# Edit by edit: a minibinder against a sporulation phosphotransferase

The target is putative sporulation initiation phosphotransferase F from Desulfobacteraceae: MPQETEIPVLASHMGNNETVMIIDDVAEQIEIATVILKKLGYRAVSASSGEEAITYLKSASVDILILDMVMEPGMDGLDTYKKILEIHPGQKAVIVSGYAENNRVKQLQRLGATHYVKKPYTIDKIGKALKEALEK

The starting design is a 74-residue minibinder: MEEEFKEERREIRLELEVLIEYLRVLVRKFERMRSKGGPTEEEIKEFIKLIIQFVQYFREFVKLMERLEEKKRQ

In silico complex, binder last:
């Protein structure tokens, strides 16, 4: 009967138009992550480096980051997150990596980026991590 | 029956669309590498990383389909 008769079982994974910034130095990964975020009901913005993300965030804000640990050349994910926290204290983030936990991931987690997703970016995995990271 | 598995079919459709996007991205990158007179070592490493991620995504997709088949038998 209702126009939105679909039971929101997917709502446990769906966003509510929050702005997510993808920080990843691989353009193809940004393309794929953007598709995933739009399907999850998020608004996506992106940065191809830590430096680009910091520049954007000096004049804008986002609700949460998807932050790649490994970015070359330049700042890695930890360096980037530390700088972002100077601009936006308490900035929420999900860490993504193709590799297992290391000391730098542990430092990110101690700074507040407590959720971690091993690549690949499936809708299920990233949707759960974003939802949990956005909730109190 | 169709209502019973509606969420699972939607999830499968969405994940399939992402898998297809991975393929499109891979083909586009391959074509760029071929057309520039040969790839650099870094371009090869990036391409291999994307292939690995695609394979891992495909495996996750197969697992999703197996879960649906298991639910149908219950």
């Amino acid at each position: 009967m209702p126009q939105e008769t679909e039971i929101p079982v997917l709502a446990s994974h769906m966003g509510n138009n929050e702005t997510v910034m993808i920080i990843d130095d691989v353009a193809e990964q940004i393309e794929i992550a953007t598709v995933i975020l739009k399907k999850l009901g998020y608004r996506a913005v992106s940065a191809s480096s830590g430096e680009e993300a910091i520049t954007y965030l000096k004049s804008a804000s986002v609700d949460i980051l998807i932050l790649d640990m490994v970015m070359e050349p330049g700042m890695d994910g930890l360096d980037t997150y530390k700088k972002i926290l100077e601009i936006h204290p308490g900035q929420k983030a999900v860490i993504v990596s193709g590799y297992a936990e290391n000391n730098r991931v542990k430092q990110l987690q101690r700074l507040g980026a407590t959720h971690y997703v091993k690549k690949p970016y499936t809708i299920d995995k990233i949707g759960k991590a974003l939802k949990e990271a956005l909730e109190k | 029956m169709e209502e019973e598995f509606k969420e699972e079919r939607r999830e499968i459709r969405l994940e399939l669309e992402v898998l297809i996007e991975y393929l499109r991205v891979l083909v586009r990158k391959f074509e760029r590498m071929r057309s520039k007179g040969g790839p650099t070592e870094e371009e090869i490493k990036e391409f291999i990383k994307l292939i690995i991620q695609f394979v891992q995504y495909f495996r996750e997709f197969v697992k999703l389909m197996e879960r649906l088949e298991e639910k149908k038998r219950q």

Two binder helices face the site. There, one helical stretch of the target presents nonpolar Ile32, Val35 and Ile36 between acidic Glu28 and Glu31 and basic Lys39. Nearby lie the target's Lys119 to Thr122 loop, helical Ile123 and Asp124, and an N-terminal segment including Ile7, Pro8 and Leu10.

All structures and effects on binding here are computed, not measured. Each trial edits the working design, the best so far, and its edits carry forward only if the prediction improves.

## Trial 1

Is Y22F with L50E beneficial, detrimental or neutral?

Detrimental: predicted binding is far weaker. On the binder's first helix, Phe22 touches target Ile32 as tyrosine did. On the second, Leu50 rested against target Glu28, where Glu50 now sets acid beside acid, and binder Lys29 loses its salt bridge to Glu28. Repulsion is a plausible cause, though the missing tyrosine hydroxyl may also matter.

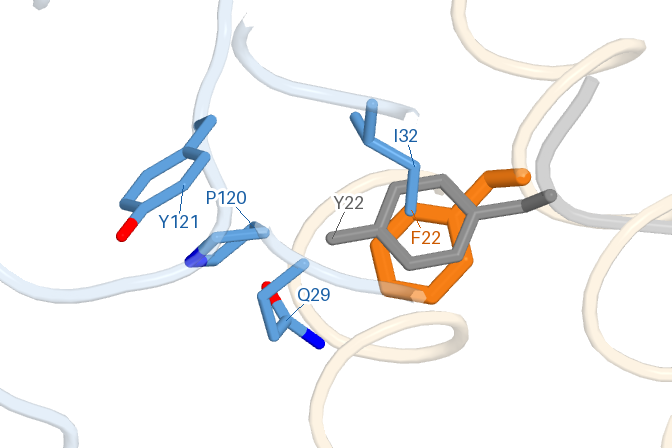
Y22F is shown near target Gln29, Ile32, Pro120 and Tyr121, with the old side chain gray, the new one orange and target residues blue. Dashes in these pictures mark polar contacts in a single prediction; some don't hold up in repeat predictions, and the text doesn't count them.

## Trial 2

Does E60D leave binding better or worse?

Neither; predicted binding is about equal. Glu60, on the binder's second helix, lies against target Thr122 and forms a salt bridge with Lys125. The shorter aspartate only grazes both, which suggests that the bridge contributes little.

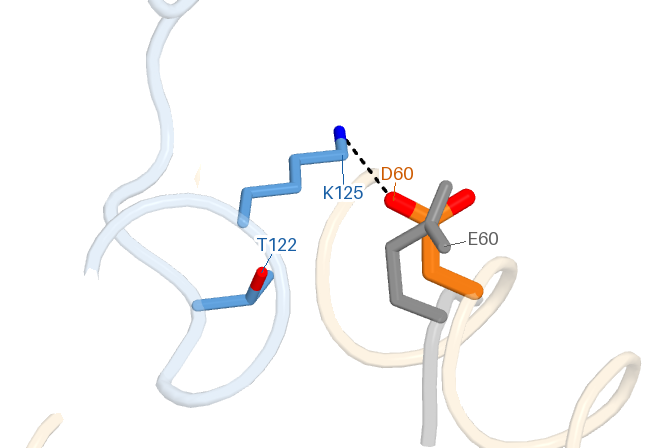
E60D is shown with target Thr122 and Lys125.

## Trial 3

Does R28Y strengthen binding?

No, predicted binding gets weaker. Arg28, on the binder's first helix, forms a salt bridge with target Glu31, whereas uncharged tyrosine finds no lasting partner. This acidic edge of the site appears to favor a long, positive side chain.

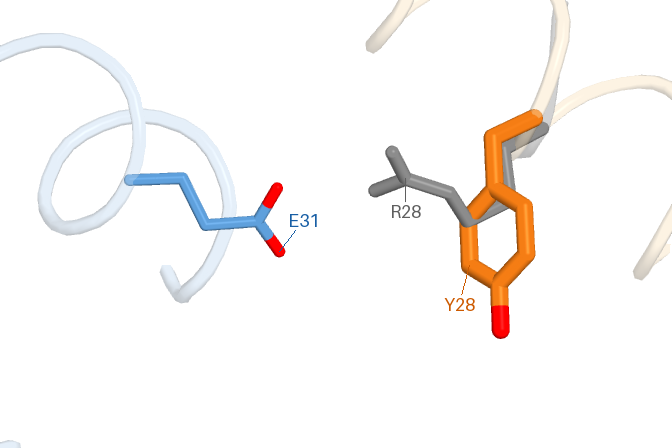
R28Y is shown with target Glu31.

## Trial 4

Would E11R with E15G mature affinity?

No, predicted affinity erodes. On the binder's first helix, Arg11 turns a like-charge encounter with target Asp124 into a salt bridge and touches target Leu10. However, Gly15 gives up glutamate's contact with target Ile123 and its hydrogen bonds to the backbone of Ile123 and Asp124. That loss, along with glycine's tendency to loosen helices, may outweigh the new bridge.

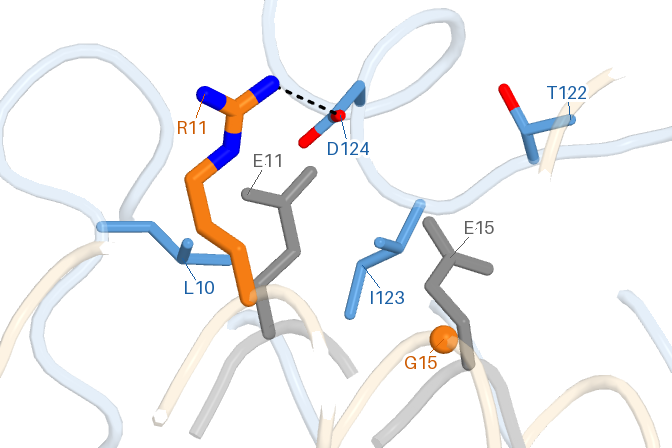
E11R and E15G are shown with target Leu10, Thr122, Ile123 and Asp124.

## Trial 5

Would you keep E21L or drop it?

Keep it; predicted binding improves. Glu21, on the binder's first helix, touched target Val35 but placed a negative charge near target Glu31. Leucine keeps Val35 and also reaches Ile32. The gain probably comes from removing repulsion while covering more nonpolar surface. E21L joins the working design.

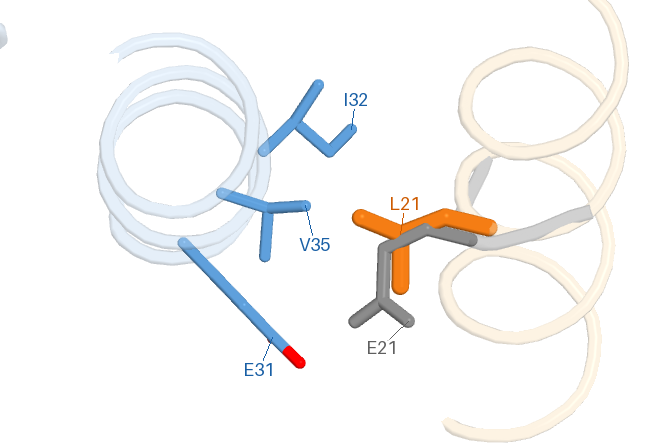
E21L is shown with target Glu31, Ile32 and Val35.

## Trial 6

How does binding with V25I and K29P compare with the working design?

It is predicted to be far weaker. Binder Ile25 retains valine's contacts with target Glu28 and Ile32 and adds Glu31. One turn along the first helix, Pro29 loses lysine's contact and salt bridge with Glu28. Proline also disrupts helical hydrogen bonding, making it the likelier culprit, although this pair cannot separate the effects.

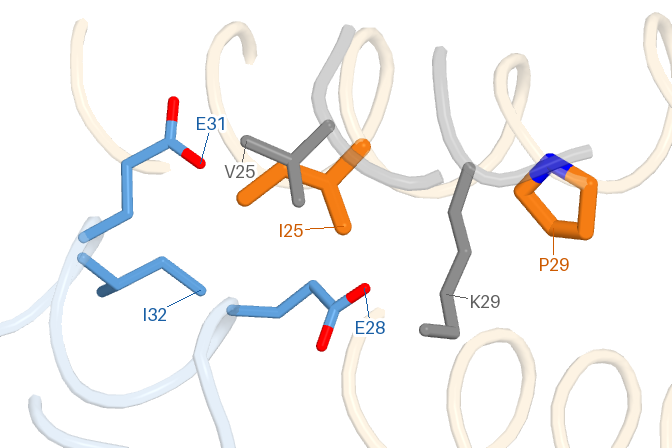
V25I and K29P are shown with target Glu28, Glu31 and Ile32.

## Trial 7

Is E11R with L21G beneficial, detrimental or neutral?

Detrimental, by a large predicted margin. Binder Arg11 again bridges to target Asp124 and now hydrogen-bonds to the backbone of target Pro8. Gly21 abandons leucine's contacts with target Ile32 and Val35, and binder Glu15 loses its hydrogen bonds to the target backbone. Uncovering the nonpolar patch probably costs heavily. Arginine, paired with a glycine both times, cannot be judged alone.

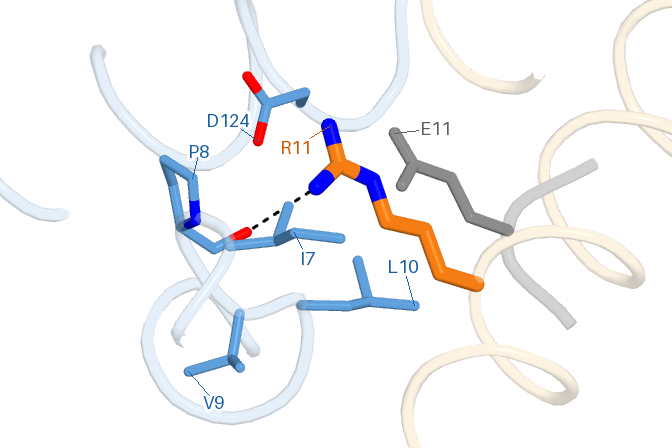
E11R is shown with target Ile7, Pro8, Val9, Leu10 and Asp124.

## Trial 8

Does E11L with E42K leave binding better or worse?

Better, the prediction says. Binder Glu11 touched target Leu10 and sat near acidic Asp124; leucine lies against target Ile123 and Asp124 without that repulsion. Binder Glu15 also gains contact with target Thr122. Position 42, on the binder's second helix, has no stable target contact before or after. Leu11 offers the more direct explanation, but the change in overall charge could contribute. Both edits carry forward.

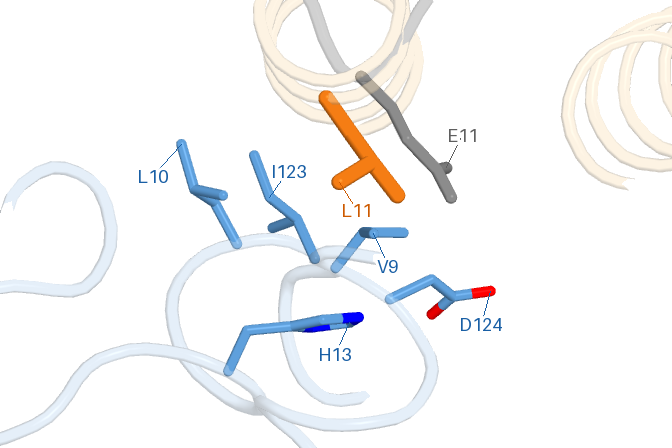
E11L is shown with target Val9, Leu10, His13, Ile123 and Asp124.

## Trial 9

Does R10Q with L14A strengthen binding?

No, predicted binding stays about the same. On the binder's first helix, Gln10 loses arginine's contact with target Leu10, and Ala14 only brushes target Leu10 and Lys39, which leucine rested against. New contacts form with target Glu6, Ile7 and Pro8, so the losses may be either minor or offset.

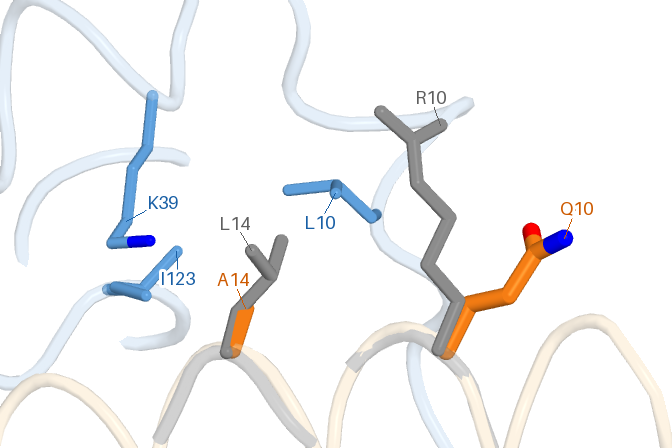
L14A and R10Q are shown with target Leu10, Lys39 and Ile123.

## Trial 10

Would Y22F with V25M mature affinity?

No, affinity is predicted to decline. In the working design, binder Tyr22 hydrogen-bonds to target Gln29; phenylalanine loses that bond while still touching Ile32. Binder Met25 adds target Glu31 to valine's contacts with Glu28 and Ile32. The lost hydroxyl or methionine's extra bulk could be responsible. Both Y22F variants fare worse, but neither isolates that edit.

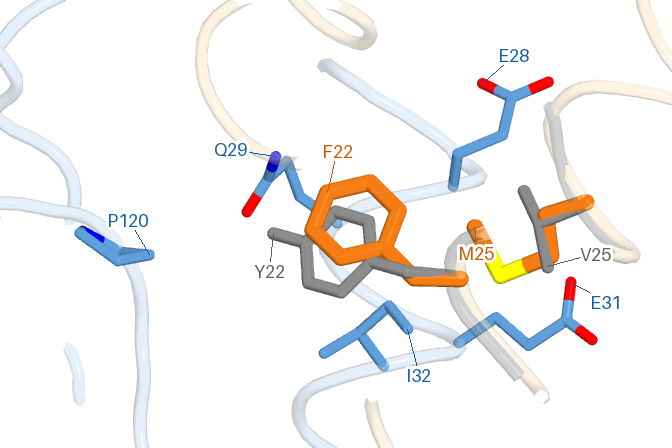
V25M and Y22F are shown with target Glu28, Gln29, Glu31, Ile32 and Pro120.

## Trial 11

Would you keep L21I with E60M or drop it?

Either way, predicted binding hardly shifts, so the working design stays. Binder Ile21 retains target Val35 but loses Ile32. Binder Met60 touches target Thr122, as glutamate did, and adds Lys125. Both swaps may be tolerated, or a small loss may cancel a small gain.

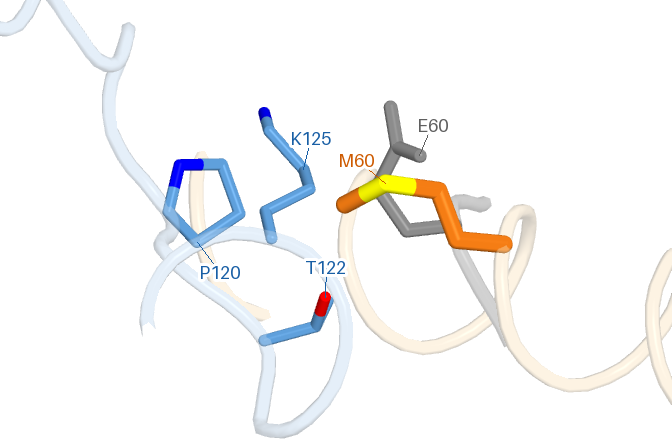
E60M is shown with target Pro120, Thr122 and Lys125.

## Trial 12

How does binding with K29D and Y57H compare with the working design?

It is predicted to be weaker. Binder Asp29 still touches target Glu28, but like charges now meet where lysine made a salt bridge. His57, on the binder's second helix, preserves tyrosine's contacts with target Pro120 and Thr122, while binder Val18 slips away from target Lys39. Charge reversal is the simplest explanation, though the smaller ring may share the blame.

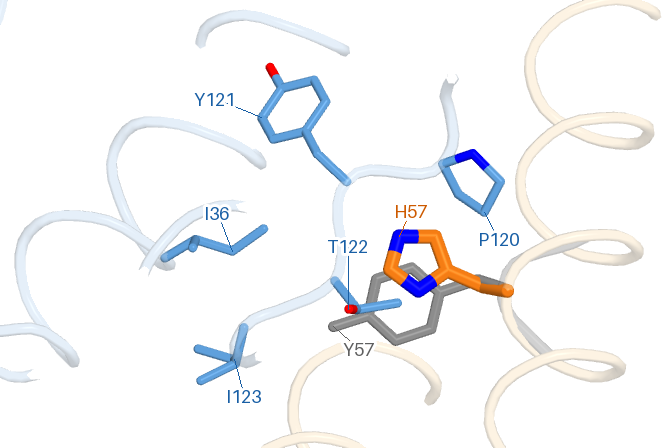
Y57H is shown with target Ile36, Pro120, Tyr121, Thr122 and Ile123.

## Trial 13

Is E7M with L50A beneficial, detrimental or neutral?

Strongly detrimental to predicted binding. Early in the binder's first helix, Met7 keeps target Pro8 but loses glutamate's contact with Val9 and hydrogen bond to the Leu10 backbone. Binder Ala50 falls short of target Glu28 and Gln29, both reached by leucine. Binder Leu14 and Val18 also part from target Lys39. Either edit could drive the decline, though both replacements of Leu50 accompany large losses.

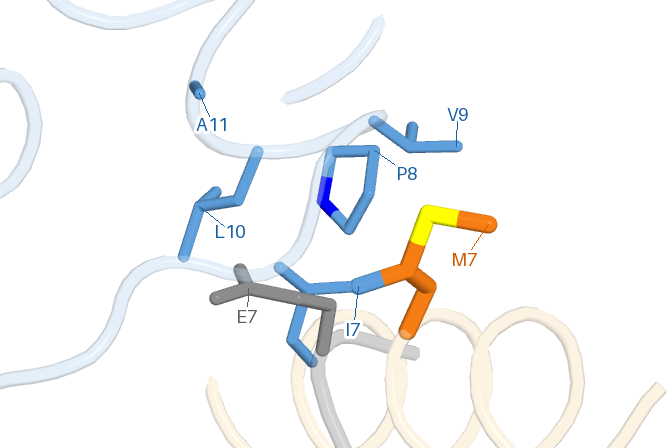
E7M is shown with target Ile7, Pro8, Val9, Leu10 and Ala11.

## Trial 14

Does R10K with Q56E leave binding better or worse?

Neither; the two designs are predicted to bind about equally. Binder Lys10 touches target Leu10 as arginine did, and Glu56, on the binder's second helix, inherits glutamine's contact with target Pro120. Similar shapes seem to suffice, and the new acid forms no salt bridge with nearby target Lys119.

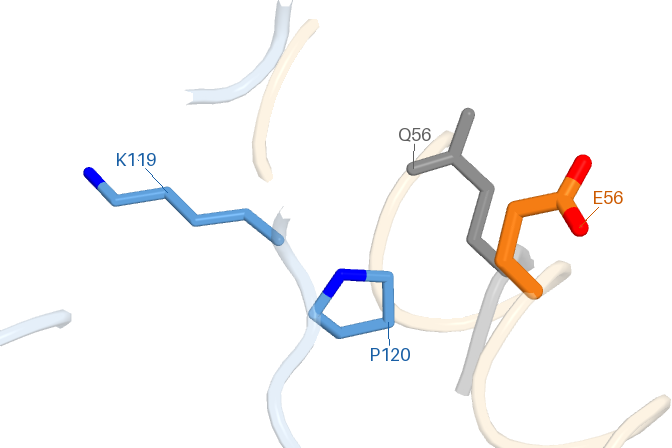
Q56E is shown with target Lys119 and Pro120.

## Trial 15

Does K29P alone strengthen binding?

No, predicted binding gets far weaker. Binder Pro29 scarcely reaches target Glu28, and lysine's salt bridge disappears. This edit could therefore account for the loss in trial 6 by itself. The drop exceeds that of the aspartate variant, suggesting that helix distortion adds to the cost of losing the positive charge.

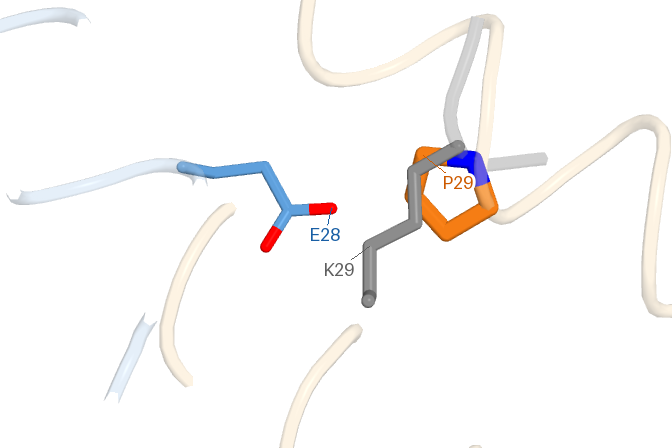
K29P is shown with target Glu28.

## Trial 16

Would R67M mature affinity?

No, predicted affinity stays flat. Arg67, late in the binder's second helix, forms a salt bridge with target Asp124, while methionine makes no lasting contact. This bridge seems dispensable, perhaps because water competes for charges at the rim of the interface.

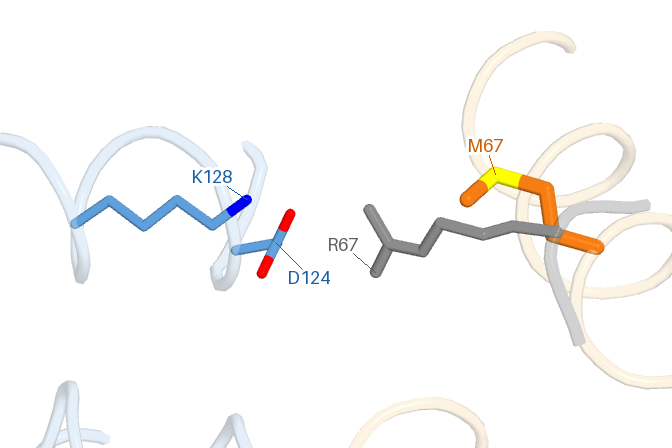
R67M is shown with target Asp124 and Lys128.

## Trial 17

Would you keep E60Y with L68Y or drop it?

Keep it; binding is predicted to improve. On the binder's second helix, Tyr60 maintains glutamate's contact with target Thr122, and Tyr68 reaches target Ile7, where leucine had no stable partner. Binder Glu8 also meets Ile7, while binder Leu11 trades target Asp124 for Pro8. Broader coverage of the target's N-terminal segment may explain the gain, but neither tyrosine is tested alone. Both carry forward.

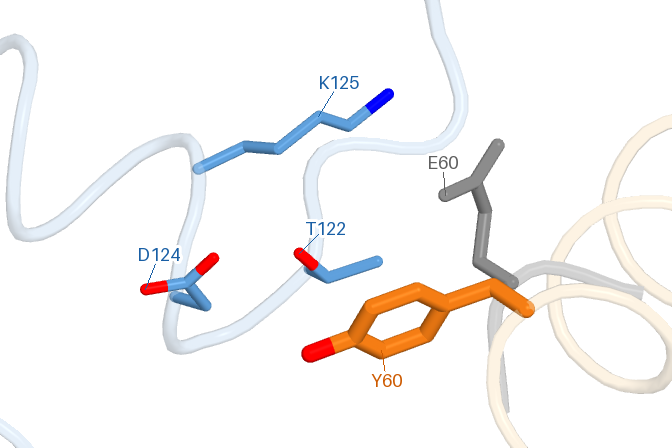
E60Y is shown with target Thr122, Asp124 and Lys125.

## What the target favors

The best design overall carries E11L, E21L, E42K, E60Y and L68Y. Its interface is modelled with confidence, and it is predicted to bind far better than the start.

Its sequence is: MEEEFKEERRLIRLELEVLILYLRVLVRKFERMRSKGGPTEKEIKEFIKLIIQFVQYFRYFVKLMERYEEKKRQ

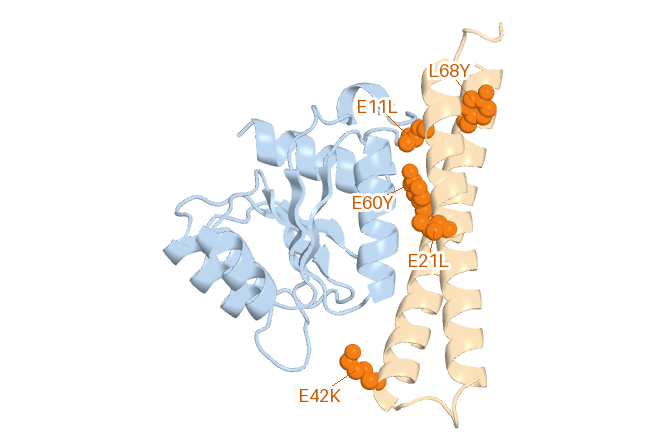
The final complex is shown with the target pale blue, the binder pale orange and the side chains that differ from the start as orange spheres.

The predictions favor nonpolar side chains over the target's nonpolar surface. The clearest case is binder Leu21 against target Ile32 and Val35, flanked by binder Val18 and Val25. With evidence only from paired edits, they also favor binder Leu11 beside target Ile123, Leu50 against target Glu28 and Gln29, and Tyr68 reaching target Ile7.

At the target's acidic edge, they favor positive partners: binder Arg28 for Glu31 and Lys29 for Glu28. Binder Glu15, bonded to the backbone of target Ile123 and Asp124, looks worth preserving, as do Tyr22 and Tyr57, though none is tested alone. Binder positions 10, 14, 56, 60 and 67 appear more forgiving, and the salt bridges from 60 and 67 seem expendable.

The predictions disfavor acids facing target Glu28, Glu31 and probably Asp124, shrinking binder Leu21 or Leu50 until they lose contact, and placing glycine or proline in the binding face of the first helix.